# Substitutions in a nanobody directed at a BON domain-containing protein

The target is a BON domain-containing protein from Streptomycetaceae.

Target sequence: MADETGRLAGIVSRSDLLKPFLRRDSAIRDEIAHDVLVGTMRLAPDAISVSVAEGVVNLTGHVDERADIPVIVRLCRWVDGVVALHESINYTYDNLALDVEQPR

Starting nanobody, numbered sequentially rather than by an antibody scheme: QVQLQESGGGLVQPGGSLRLSCAASGFTGFIVIMGWFRQAPGKEREFVAASNLLEGGTNYADSVKGRFTISTDNAKNTVYLQMNSLNSGDTAVYYCAAKGLIFDSGGNRRYTNYWGQGTQVTVSS

Folding the sequences together gives this model.
Amino acid sequence: MADETGRLAGIVSRSDLLKPFLRRDSAIRDEIAHDVLVGTMRLAPDAISVSVAEGVVNLTGHVDERADIPVIVRLCRWVDGVVALHESINYTYDNLALDVEQPR
Amino acid sequence: QVQLQESGGGLVQPGGSLRLSCAASGFTGFIVIMGWFRQAPGKEREFVAASNLLEGGTNYADSVKGRFTISTDNAKNTVYLQMNSLNSGDTAVYYCAAKGLIFDSGGNRRYTNYWGQGTQVTVSS
């Protein structure tokens, strides 16, 4: 009689590939705060406040350069488990425009 | 190495249309904005139009609103400028421009502007 326990172990590996879509809000929040905002964007830990509820992300705080905001939003939307994202981030310098400053 | 390559310039009669294209290549970071400037002989380079590639939105110089339309193909890092109802005041070299996020070897991020070589648009009666 063949042992069938190995067959079920392979199925568990398959369901593990689907688990990122069921992430806890705290795991989403921690990835955004640590990996995206501090790790990738090099922001101070207290620059942006992150809250997550049922996969809905809310970002509030301040960045120096306005162009950081669309980059942050794009990176956060790539985090597994994010369903929606809202931001209320202020900025000091509006660099979200092409400058005429450097003609040839 | 980042390059912006314009195409689509040429000679056109007043009232005519042209479509400019600009493709970015060699860029591995985020391109945040792409757009167009123009420079007529003896004048300063002036803003024409820009598009935000990450969150959308467009902006136009007053002199081209309603006649020019900027659009993008984000999958190709390409921006287009559809120019309708051209007049002699639109004669200029048109430059593609982009603002991108890069990370240097020390891990510092910064925003850098890139320029194309320009394409001539001539509107002659």

All structures and binding effects described here are computed, not measured.

## T112Y and N113D

In the binder's CDR3, T112 has no stable partner and N113 only grazes target D99. Following T112Y and N113D, predicted affinity stays near that of the starting design, which remains the running best. Y112 also finds no partner, while D113 hydrogen-bonds to the backbone of target D99. Repulsion between the neighbouring carboxylates may offset that bond.

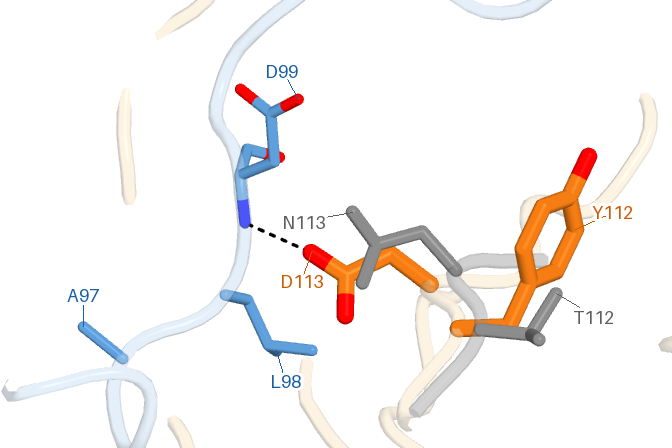
T112Y and N113D near target A97, L98 and D99, with old side chains in gray, new ones in orange and target residues in blue. The close-ups each come from a single predicted structure, whose polar contacts are dashed; only those that persist from model to model count as bonds in the text.

## R109W

R109 in CDR3 lies against target M41, hydrogen-bonds to its backbone and forms a salt bridge with target D68. Variant R109W behaves in the prediction as a severely compromised binder. It cannot be placed reliably on the target, so its contacts are unknown. A bulky, neutral indole probably makes a poor replacement for a flexible cation paired with an aspartate.

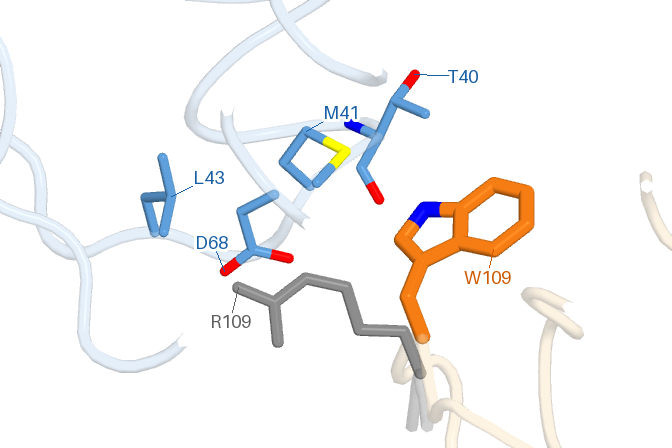
R109W laid onto the earlier pose, with target T40, M41, L43 and D68.

## F103S and Y111T

In CDR3, F103 rests on target T40. Y111 contacts target E65, A67 and D68, hydrogen-bonding to the A67 and D68 backbone and to the D68 side chain. With F103S and Y111T, the modelled complex seems far more loosely bound. No dependable binding geometry emerges. Removing both rings may leave the loop with too little support, although their effects cannot be separated.

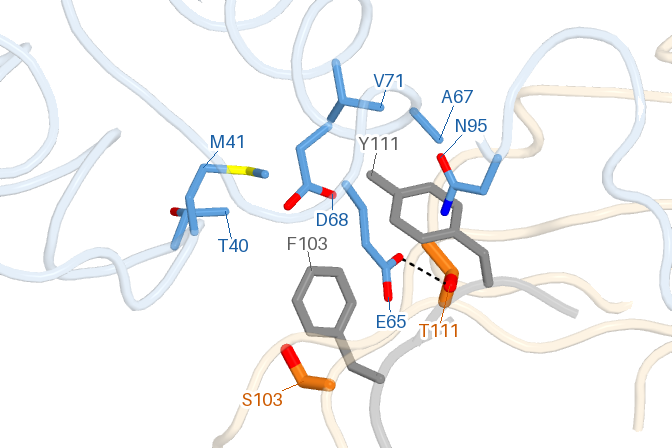
F103S and Y111T with target T40, M41, E65, A67 and D68.

## F30Y and L101H

F30 in CDR1 covers the helical target residues V71, L75 and W78, and L101 in CDR3 also meets target V71. F30Y and L101H may render the binder less potent than the running best, according to the prediction. Y30 loses target W78, H101 has no lasting contact, and hydrogen bonds from binder L54 to target R74 and from binder Y111 to target A67 disappear. Added polarity may suit this largely apolar patch poorly.

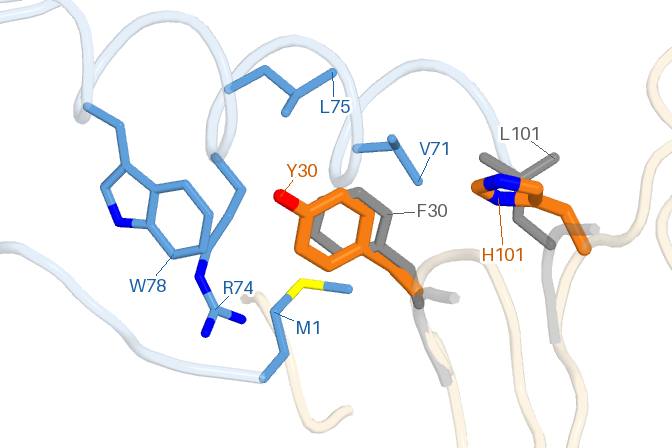
F30Y and L101H beside target V71, R74, L75 and W78.

## F103Y and R109K

Binder F103 touches target T40, while binder R109 engages target M41 and D68. If F103Y and R109K are introduced, binding is expected to improve, and this mutant becomes the running best. Y103 hydrogen-bonds to the backbone of target T40 and leans on target R42. K109 keeps the salt bridge to target D68 and contacts target M41 and R42, though the hydrogen bond to M41 is lost, as is the contact of binder L101 with target V71. The gain plausibly comes from adding a polar anchor while conserving the charge pair, but neither substitution is tested alone.

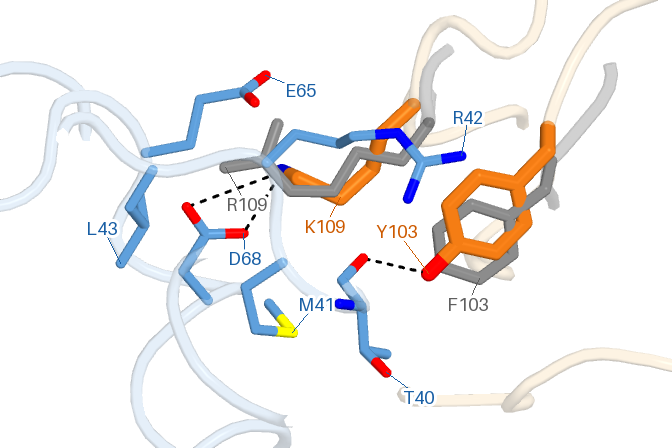
F103Y and R109K with target T40, M41, R42 and D68.

## F30Y and Y103R

Binder F30 now contacts target V71 and L75, and binder Y103 engages target T40 and R42. Swapped into the running best, F30Y and Y103R impair predicted binding. Y30 retains only target L75. R103 hydrogen-bonds to the backbone of target G39 and T40 but brings a positive charge close to target R42, which binder K109 no longer touches. Repulsion, poorer apolar contact at position 30, or both may outweigh the added bonding.

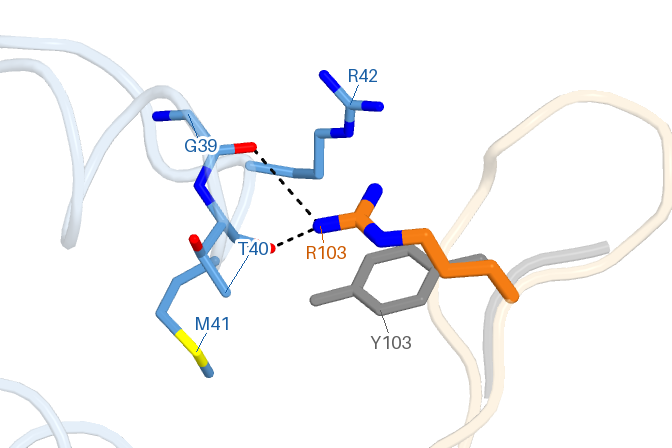
Y103R near target G39, T40, M41 and R42.

## G35Q

G35 in CDR1 makes only marginal contact with target L98. Computed affinity following G35Q is maintained, and the substitution is not carried forward. Q35 reaches target A97 and L98 and hydrogen-bonds to the latter's backbone, but binder I33 loses its hold on those same residues. The glutamine thus appears to exchange existing contacts for new ones, with little net benefit despite small gains elsewhere.

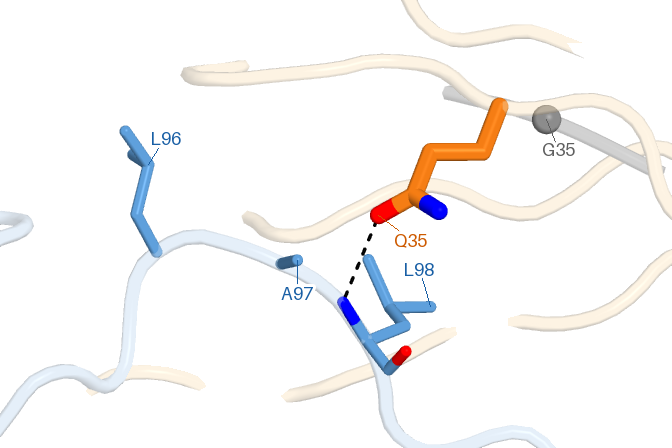
G35Q beside target L96, A97 and L98.

## N113Q

Binder N113 lies just within reach of target D99. Variant N113Q behaves as an improved binder in the prediction and becomes the running best, retaining F103Y and R109K. Q113 settles against target L98 and D99 and hydrogen-bonds to the D99 backbone. Its extra methylene probably lets the amide reach this loop without adding negative charge. Elsewhere, binder F30 gains target R74, binder V32 gains target L96, and binder E55 forms a salt bridge with target R66.

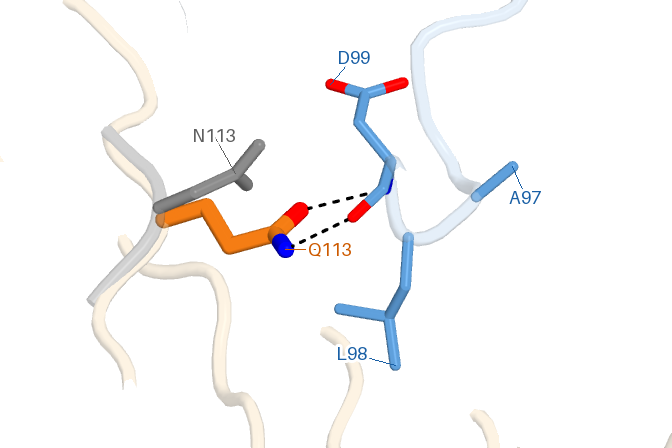
N113Q beside target A97, L98 and D99.

## K109D

Binder K109 lies along target M41 and R42 and pairs with target D68. With K109D, the modelled complex seems more loosely bound. D109 has no persistent contact, and binder Y103 loses its hydrogen bond to target T40. Binder R110 takes over the salt bridge to target D68, apparently without compensating fully. The charge reversal likely turns position 109 away from its acidic partner and disturbs the surrounding loop.

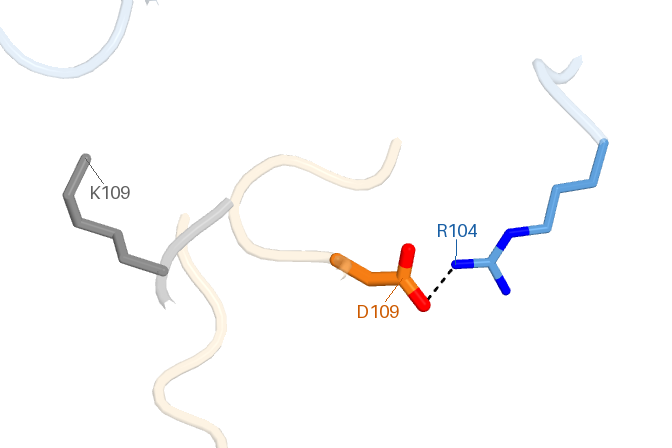
K109D, with the old binder laid onto the new pose and target R104 drawn.

## Y111A

Binder Y111 spans target E65, A67 and D68 and hydrogen-bonds to the backbone and side chain of D68. Y111A may leave the binder about equally potent, by prediction, and is not retained. A111 merely brushes target E65 and N95, while binder F30, V32 and L101 gain contacts with target T40, P70 and V71, respectively. This redistribution may compensate for the missing ring, suggesting that a well-connected residue need not be indispensable.

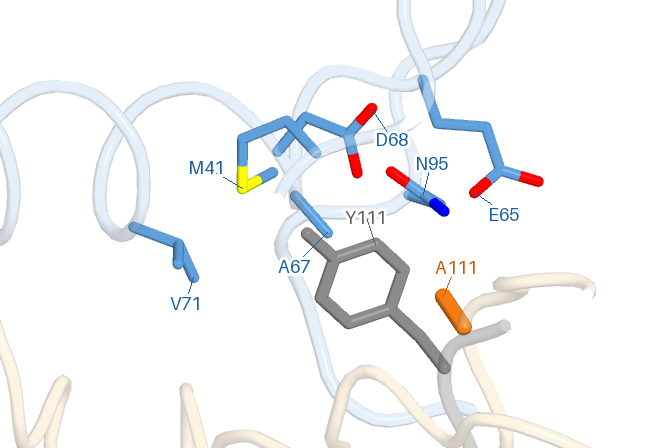
Y111A with target E65, A67, D68 and N95.

## V32F

V32 in CDR1 sits against target L96. If V32F is introduced, binding is expected to weaken greatly. F32 keeps target L96 and adds target A67, while binder I33 loses target L96 and the salt bridge of binder E55 breaks. These modest changes do not explain so large an effect, though the ring may be too bulky for the site.

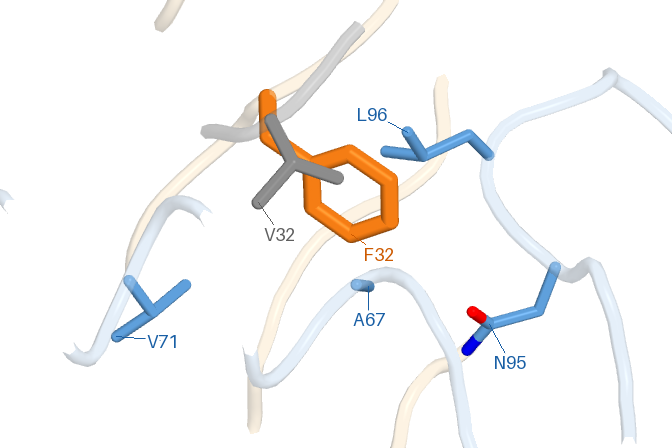
V32F among target A67, V71, N95 and L96.

## F30I and Y111Q

Binder F30 contacts target V71, R74, L75 and W78, and binder Y111 contacts target E65, A67 and D68. Swapped into the running best, F30I and Y111Q severely impair predicted binding. The mutant's placement is too uncertain for contacts to be assigned. Since alanine is tolerated at position 111, loss of that ring alone is an unlikely cause. Glutamine may fit poorly, or the interface may not withstand losing both aromatics.

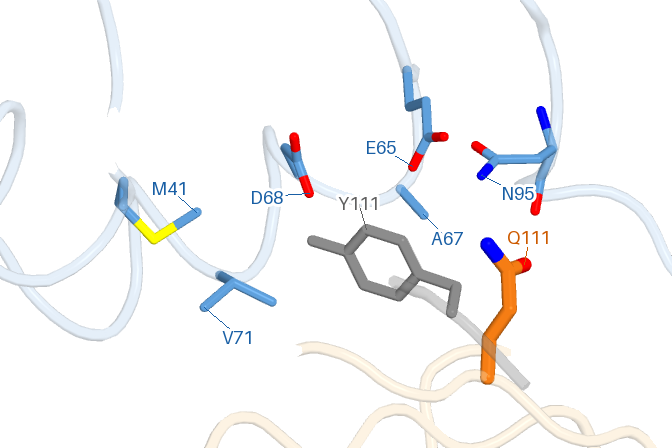
Y111Q with target E65, A67, D68 and N95.

## Q113D

Binder Q113 touches target L98 and D99 and bonds to the D99 backbone. Predicted affinity following Q113D decreases relative to the running best. D113 preserves the hydrogen bond and the contact with target L98, but neither it nor binder F37 now fits closely against target D99. A shorter, acidic side chain seems to forfeit the advantage of glutamine, consistent with the earlier D113 mutant merely matching its asparagine parent.

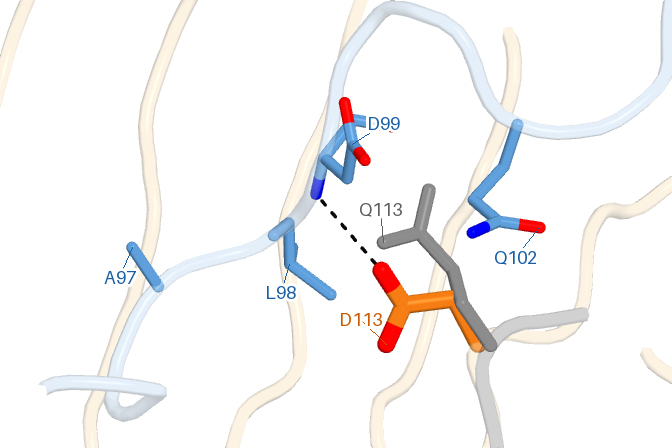
Q113D near target A97, L98, D99 and Q102.

## A98L and Y103N

Binder A98 in CDR3 scarcely reaches target L98, while binder Y103 engages target T40 and R42. Variant A98L/Y103N behaves as a greatly compromised binder in the prediction. Neither new side chain holds a target contact, and binder F30 loses target V71 and L75 as the interface rearranges. Asparagine may be too short to replace tyrosine, and leucine may crowd the base of CDR3, but their shares are unresolved.

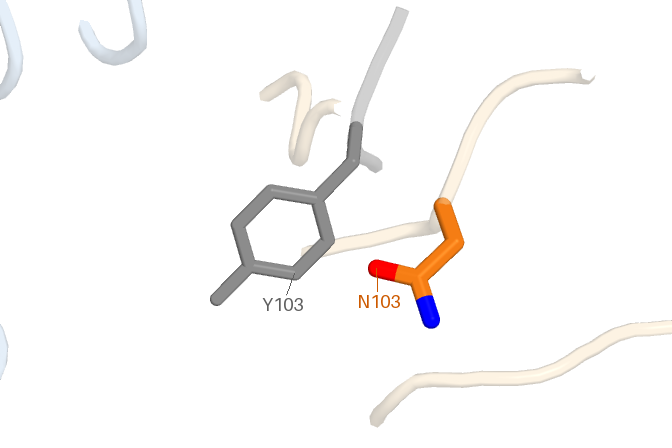
Y103N, with the old binder laid onto the new pose and no target residue near enough to draw.

## L101W and G107N

In CDR3, L101 skims target V71, and G107 hydrogen-bonds through its backbone to target R42. With L101W and G107N, the computed complex seems more loosely bound. Yet W101 contacts target T40, M41, V71 and L75, and N107 adds a hydrogen bond to target R42. Meanwhile, binder V32, E55 and K109 lose target L96, R66 and R42, respectively. The contacts give no clear explanation, although larger side chains may strain the loop.

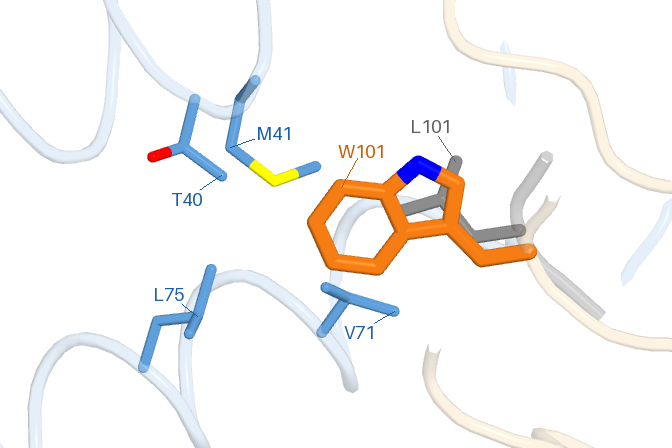
L101W among target T40, M41, V71 and L75.

## F30I and V32T

In CDR1, F30 covers target V71, R74, L75 and W78, and V32 meets target L96. F30I and V32T may leave the binder as potent as the running best, in predicted terms, and are not kept. I30 retains only target L75, and T32 lightly touches target V71. The thinner contacts do not account for this tolerance, which suggests that position 30 does not always need a ring.

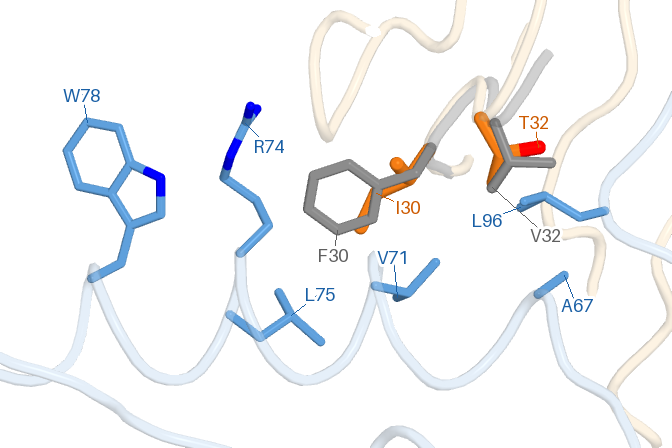
F30I and V32T with target V71, R74, L75, W78 and L96.

## L54I

L54 in CDR2 rests on target P70 and V71. If L54I is introduced, binding is expected to stay about the same, so leucine remains. I54 keeps those contacts and adds target R74, to which the backbones of binder L53 and I54 now hydrogen-bond. Binder I33, however, loses target L96. The two isomers probably serve this helical surface similarly.

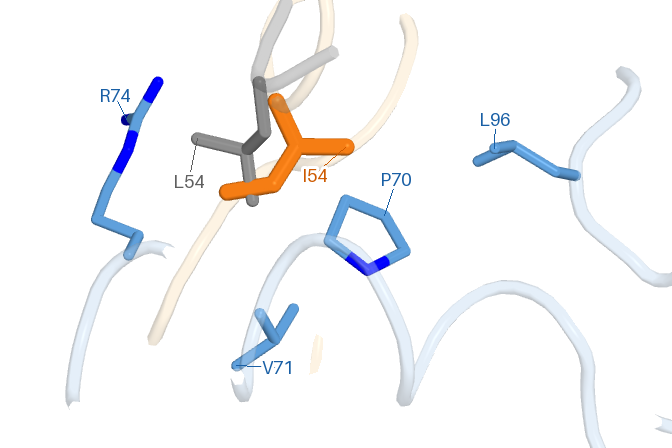
L54I beside target P70, V71, R74 and L96.

## Q113E

Binder Q113 lies against target L98 and D99, with a hydrogen bond to the D99 backbone. Swapped into the running best, Q113E impairs predicted binding. E113 preserves these local contacts, although binder F30, V32 and E55 lose target R74, L96 and R66, respectively. Because glutamate nearly matches glutamine in shape, its negative charge near target D99 is the likeliest cause.

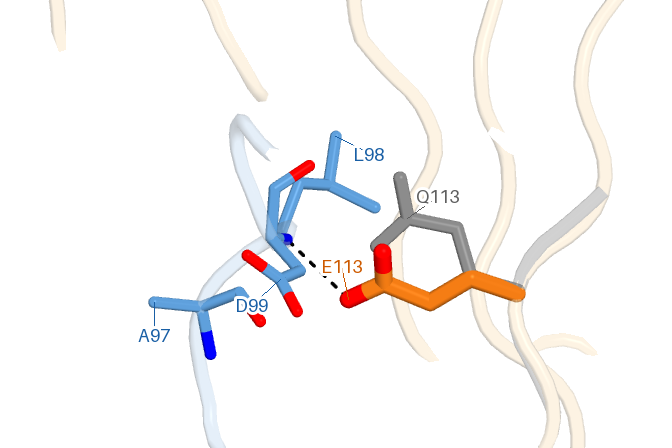
Q113E beside target A97, L98 and D99.

## The design carrying F103Y, R109K and N113Q

The best design overall combines F103Y, R109K and N113Q. It is predicted to bind far better than the starting nanobody, and its interface is modelled with confidence.

Final sequence: QVQLQESGGGLVQPGGSLRLSCAASGFTGFIVIMGWFRQAPGKEREFVAASNLLEGGTNYADSVKGRFTISTDNAKNTVYLQMNSLNSGDTAVYYCAAKGLIYDSGGNKRYTQYWGQGTQVTVSS

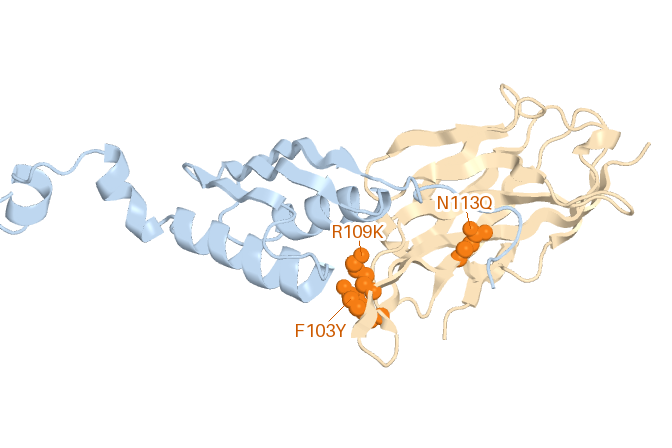
The final complex, with the target in pale blue, the binder in pale orange and the side chains of Y103, K109 and Q113 as orange spheres.

The predictions favor a CDR3 that meets the target's exposed backbone and respects its charges. At binder position 103 they favor tyrosine, which reaches target T40 and R42, together with a flexible cation at 109, here lysine, paired with target D68. At 113 they favor neutral glutamine, long enough to engage target L98 and D99.

Largely apolar contacts carry much of the remaining interface. Binder F30 and L54 cover the target helix from P70 to W78, and isoleucine is tolerated at 54 and, alongside V32T, at 30. Binder V32, I33, F37, A97 and W115 line the target loop from L96 to Q102, supported by a salt bridge between binder K99 and target D99. Of this latter group only position 32 is varied, and it appears to need a small side chain.

The predictions disfavor aspartate or tryptophan at binder position 109, an acid in place of Q113, and phenylalanine at 32. Mutants carrying tyrosine at 30, histidine or tryptophan at 101, or a non-aromatic residue at 103 also fare worse, though always with a second substitution. Binder Y111 can give way to alanine alone, but replacing it together with another interface aromatic is strongly disfavored. Against this target, suitable size and charge appear to be better guides to predicted binding than added contact.